The target was a bacterial SprT-like domain-containing protein: MRTNQWLEEKFEIMLADNFADMDIKNPIFIKFGRKSKRRLGSIALREVRGEQDKMSIIVLNGYFRSEEVPEEVILVTIAHELVHYLHGFNSYHEQAHDFPHKGSVVNKELRRRGFSNQLQFQRQWLKINWKNIIVNNY

The starting binder was a nanobody, numbered sequentially along its chain: QVQLQESGGGLVQAGGSLRLSCAASGSSFSDYNLGWYRQAPGKQREFVAISRRGVDQVAGSVKGRFTISRDNAKNTVYLQMNSLEPEDTAVYYCNVFSPDDNYWGQGTQVTVSA

All structures and binding effects here were computed, and experiments might show otherwise.

## Design 1: R52Y+D101E

Taken together, R52Y+D101E was predicted to favor binding strongly, and this design became the parent. In CDR2, binder R52 had formed a salt bridge with target E8 and rested against target F29. The tyrosine lay against both and hydrogen-bonded to E8, while binder N102 gained a hydrogen bond to target E51. Binder position 101 only grazed target V48 with either side chain, so the tyrosine seemed the likelier cause, although the swaps were not separated.

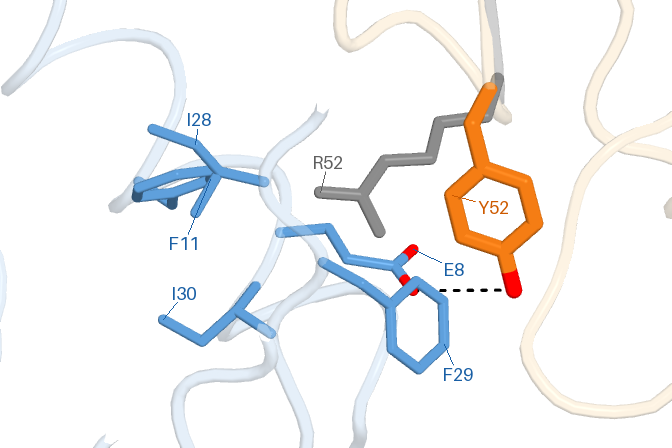
R52Y, with the old side chain in gray, the new one in orange, and target residues including E8 and F29 in blue. Only one of the repeated predictions is pictured each time, with dashes for its possible hydrogen bonds; the discussion ignores those that don't recur across predictions.

## Design 2: N102Q

The N102Q variant was predicted to bind less tightly than the parent and was dropped. In CDR3, binder N102 had touched and hydrogen-bonded to target E51. Glutamine contacted target V48 and E51 without that bond, and binder F97 lost contact with V48. The extra methylene may have carried the amide out of bonding position.

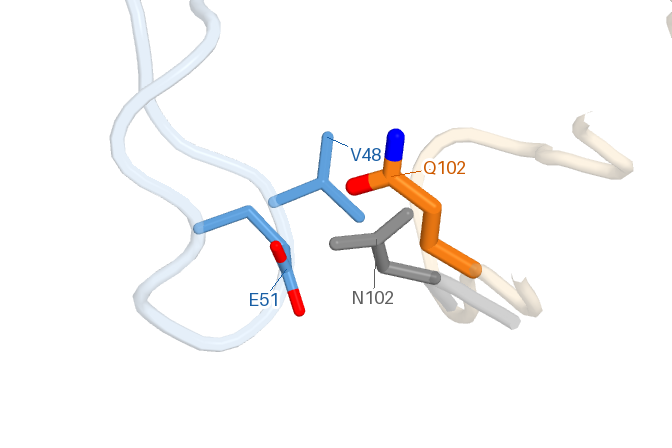
N102Q beside target V48 and E51.

## Design 3: Y52F

Y52F appeared detrimental to predicted binding, so the tyrosine stayed. Phenylalanine still touched target E8 but lost the hydrogen bond to it, along with the contact with target F29. The bond between binder N102 and target E51 also disappeared. Since the swap removed only a hydroxyl, that group probably helped anchor the ring.

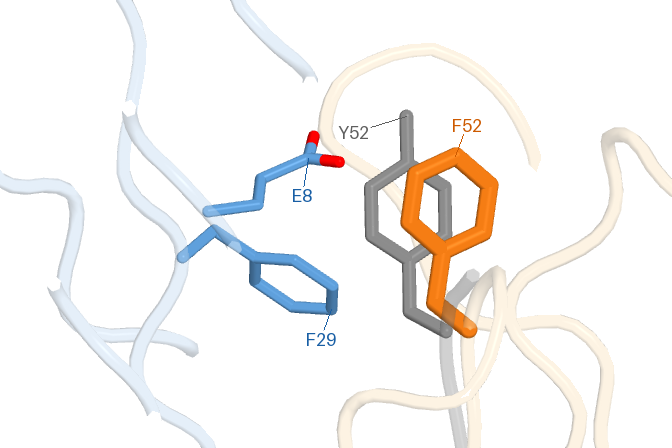
Y52F beside target E8 and F29.

## Design 4: P99Y

The P99Y variant lost much of its predicted affinity and was set aside. Binder P99, in CDR3, had only brushed target V48. The variant could not be placed reliably on the target, so no new contacts could explain the loss. Proline restricts the backbone and may have held the loop in a useful shape.

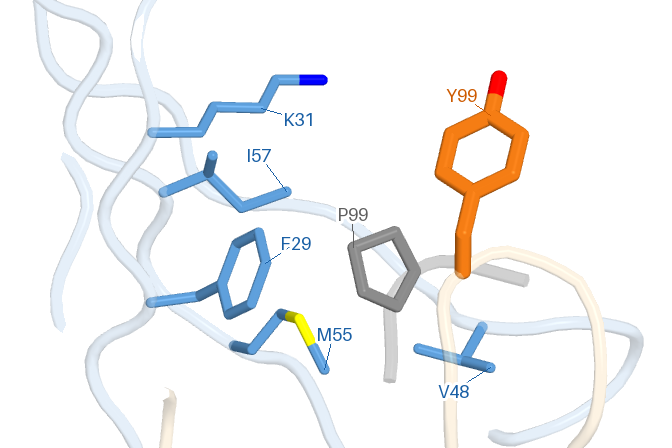
The P99Y variant laid onto the parent's pose, near target F29, V48, M55 and I57.

## Design 5: Q57L

With Q57L, binding was expected to be severely compromised, and the parent was retained. Binder Q57, in CDR2, had lain against target I24 and I28 and hydrogen-bonded to the I28 backbone. Leucine might have suited those nonpolar neighbors, but its side chain could not supply the bond. This explanation remained tentative because the variant's binding geometry was uncertain.

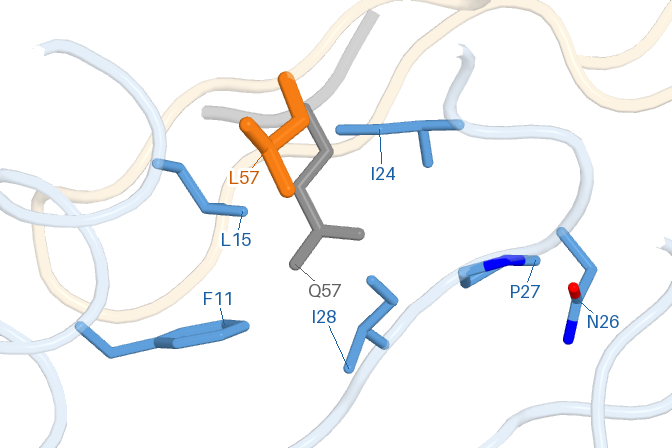
The Q57L variant laid onto the parent's pose, near target I24, N26, P27 and I28.

## Design 6: P99L

On its own, P99L was predicted to disfavor binding strongly and was not kept. Leucine, like proline, made only marginal contact with target V48. Elsewhere, binder Y52 lost its packing against target E8, as did binder F97 against target P27. These indirect losses were consistent with a role for proline in shaping the loop.

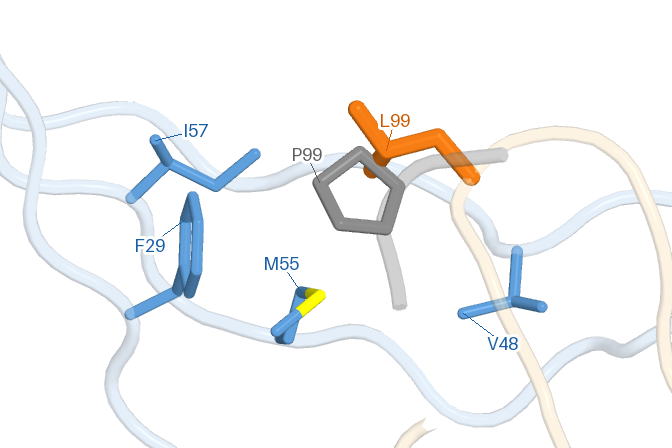
P99L with target F29, V48, M55 and I57.

## Design 7: Q57L+P99I

The Q57L+P99I variant was predicted to bind far less tightly than the parent and was discarded. It removed both the binder amide that had bonded to the target I28 backbone and the proline near target V48, and no dependable model of the complex emerged. Q57L had already been damaging alone, so the isoleucine's share was unknown.

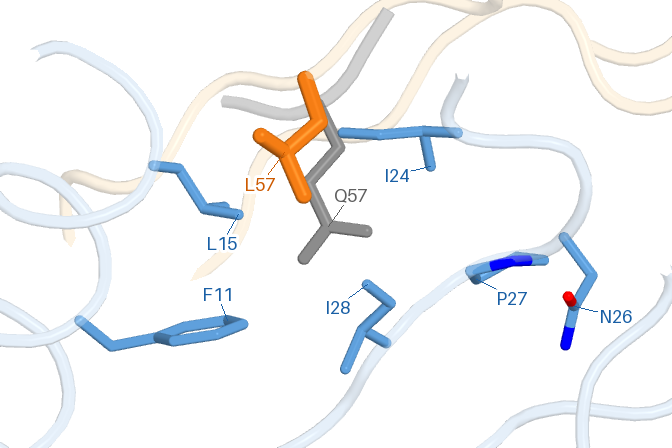
Q57L in the double variant, laid onto the parent's pose near target I24 and I28.

## Design 8: R53P+G54R

R53P+G54R appeared highly beneficial to predicted binding, and this design became the parent. Binder R53 and G54 had merely skimmed target E8 and E12, respectively. P53 now rested on E12, while R54 lay against target E9 and E12 and engaged E12 through a salt bridge and a backbone hydrogen bond. Binder Y52 shifted its packing from target E8 and F29 to F11, E12 and L15, and binder V55 left E8. Arginine plausibly complemented this acidic helix while proline steadied the loop, but neither swap was tested alone.

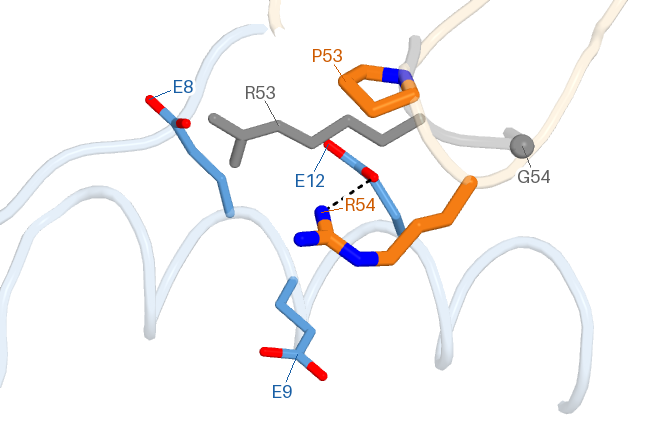
R53P+G54R beside target E8, E9 and E12, with the old binder laid onto the new pose.

## Design 9: Y52N+P53K

The Y52N+P53K variant suffered a large drop in computed affinity and was rejected. Binder Y52 had contacted target F11, E12 and L15 and hydrogen-bonded to the target I28 backbone, while binder P53 had touched E12. Neither replacement held a stable contact. Binder R54 also lost its hold on E12 and touched target Q5, and binder I50 picked up target P27 and F29. The pair apparently loosened CDR2 from its seat on the helix.

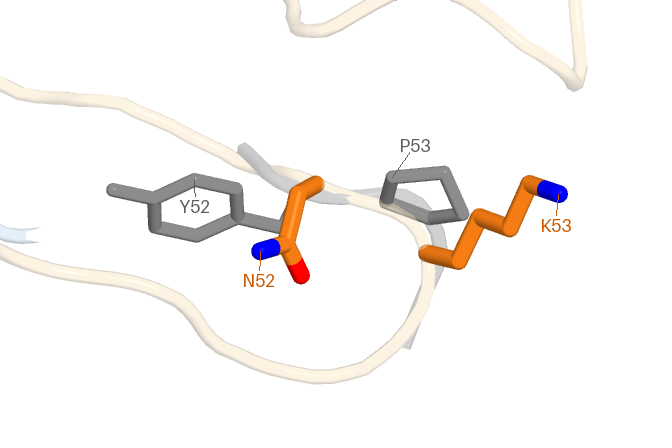
Y52N+P53K, with the old binder laid onto the new pose and no target residue near enough to draw.

## Design 10: S98R+N102F

With S98R+N102F, binding was expected to be greatly weakened, so the parent stood. Binder S98 had lightly touched target V48 and M55, and arginine grazed only M55. At binder position 102, phenylalanine added target P27 and M55 to the existing V48 contact. However, binder F47 lost target N26 and P27, and binder F97 lost target F29. The added bulk may have displaced more useful packing, though either swap could have been responsible.

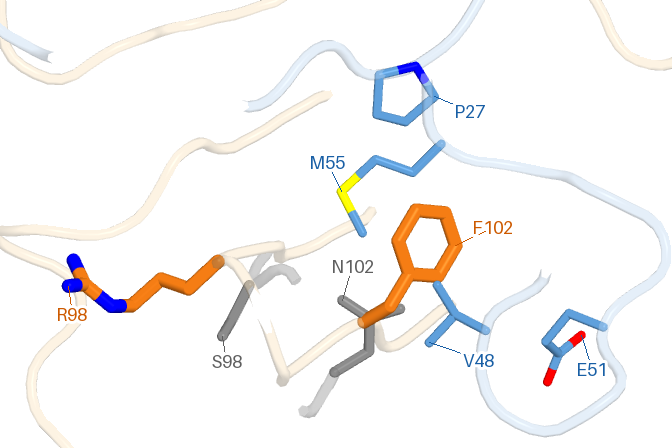
S98R+N102F with target P27, V48, E51 and M55.

## Design 11: Y52W

By itself, Y52W was predicted to work strongly against binding and was not adopted. Tryptophan kept target F11 and E12 and reached E8 and F29, but lacked tyrosine's contact with target L15 and its bond to the I28 backbone. Binder V55 gained a backbone hydrogen bond to E12 but left L15, and binder R54 lost its salt bridge. The larger ring probably rearranged the loop without replacing the hydroxyl's function.

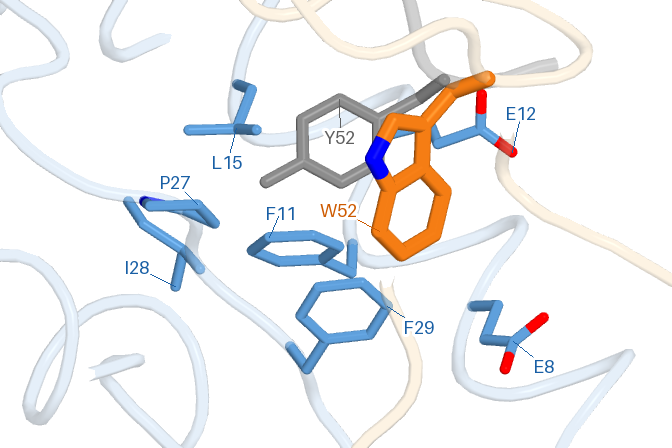
Y52W among target E8, F11, E12, L15, I28 and F29.

## Design 12: D100L

The D100L variant was predicted to bind about as tightly as the parent, which was retained. Binder D100 had scarcely reached target V48, and leucine found no lasting partner. Binder I50 gained target P27, while binder F47 and F97 lost target N26 and F29, respectively. Position 100 seemed too peripheral for its charge to matter much.

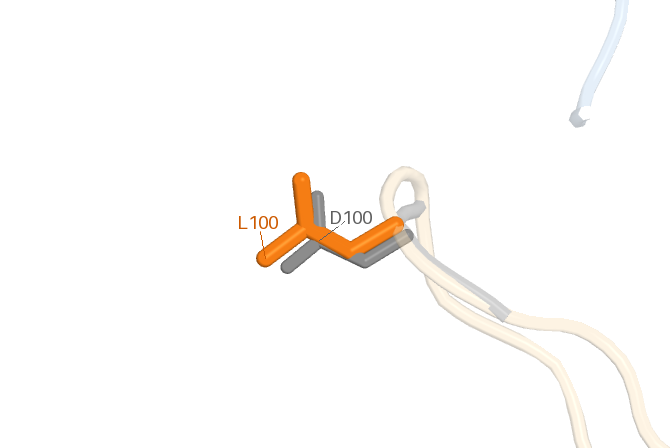
D100L, with no target residue close enough to draw.

## Design 13: F97I

F97I appeared beneficial to modelled binding and was carried into a new parent. Binder F97 had spanned target P27, F29 and M55, whereas isoleucine touched only F29. Binder I50 and Y52 now also reached F29, and binder K63 gained a hydrogen bond to the target A20 backbone. The smaller, beta-branched side chain may have let its neighbors settle around the F29 ring.

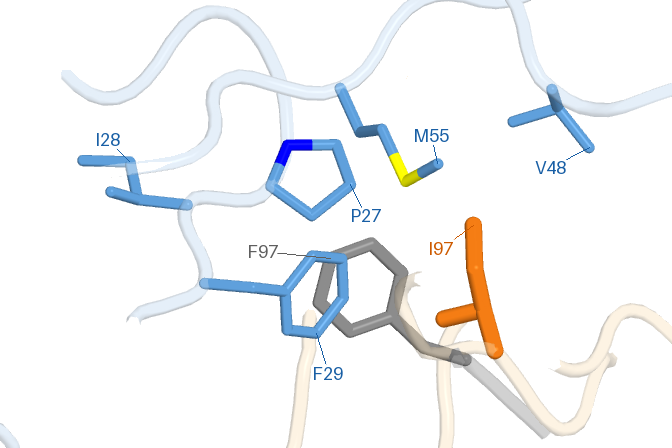
F97I with target P27, F29, V48 and M55.

## Design 14: R54Y+I97L

The R54Y+I97L variant fell sharply in predicted affinity and was dropped. Binder Y54 preserved arginine's packing and backbone hydrogen bond with target E12, but lost the salt bridge and the contact with target E9. Binder L97 touched target P27 as well as F29, while binder F47, I50 and V55 lost target K25, F29 and L15, respectively. Removing a positive charge beside the acidic helix was a plausible cost, but it could not be separated from the leucine's effect.

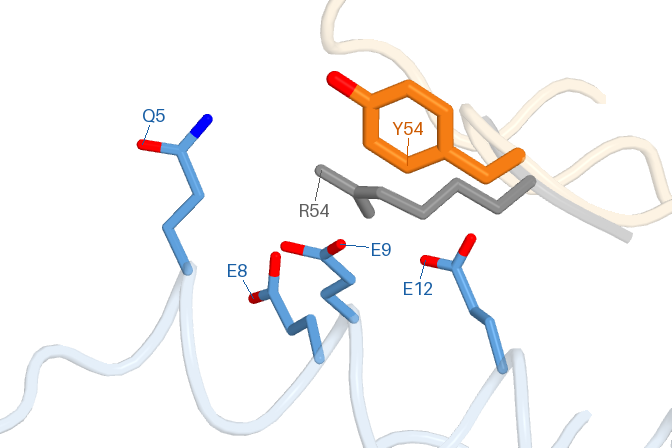
R54Y beside target Q5, E8, E9 and E12.

## Design 15: Y52F+I97L

With Y52F+I97L, binding was expected to be badly compromised, and neither swap was kept. Binder F52 retained only target F29, giving up F11, E12, L15 and the bond to the I28 backbone, which binder Q57 now engaged. Binder R54 lost all its interactions with E12. Binder L97 spread from F29 onto target P27, V48 and M55, and binder P99 also reached M55. This broader nonpolar contact apparently could not offset release of the helix. The result agreed with the earlier Y52F loss, although leucine may also have contributed.

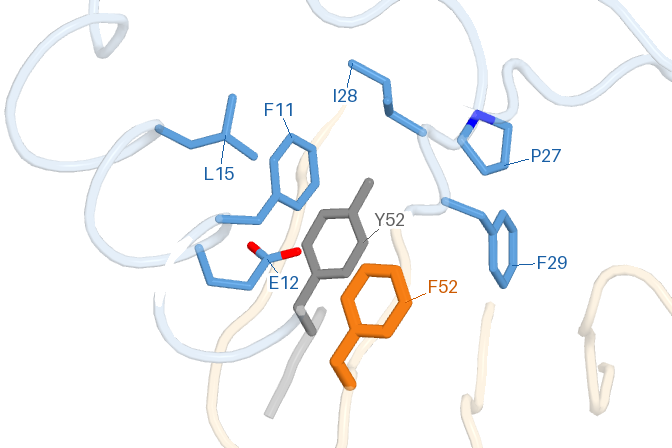
Y52F among target F11, E12, L15, I28 and F29.

## What the predictions favored

The best design carried R52Y+R53P+G54R+F97I+D101E and was predicted, with a confidently modelled interface, to bind far better than the starting nanobody: QVQLQESGGGLVQAGGSLRLSCAASGSSFSDYNLGWYRQAPGKQREFVAISYPRVDQVAGSVKGRFTISRDNAKNTVYLQMNSLEPEDTAVYYCNVISPDENYWGQGTQVTVSA

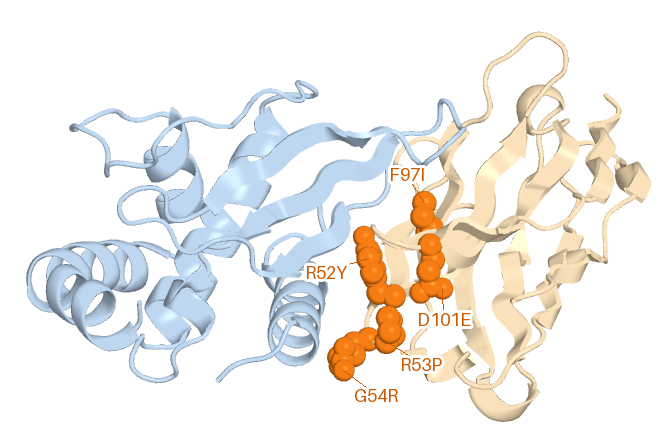
The final complex, with the target in pale blue, the binder in pale orange, and side chains that differ from the start as orange spheres.

The predictions favored a CDR2 seated on the target helix. Binder position 52 did best as tyrosine, with its ring against target F11, E12, L15 and F29 and a hydrogen bond to the I28 backbone. Binder P53 and a positively charged R54 were favored as a pair facing target E12, with binder V55 covering L15 and A16. Glutamine was preferred to leucine at binder position 57, although in the final complex it only contacted target I24.

In CDR3, the predictions favored isoleucine at 97 and proline at 99, which joined binder N33 and I50 around target F29, and a small amide at 102. Position 100 tolerated leucine, and the value of E101 remained unresolved. The framework contacts were never varied: binder R45 formed salt bridges with target E51 and D53, supported by binder W104 and Y37; binder F47 covered target I24 through P27; and binder G60 and K63 hydrogen-bonded to target D23 and A20, respectively.

The predictions argued against removing the hydroxyl or enlarging the ring at binder position 52, replacing P99, or lengthening N102 to glutamine. They also disfavored combinations that added nonpolar CDR3 contacts while sacrificing the salt bridge to target E12 or the established packing on target P27 and F29.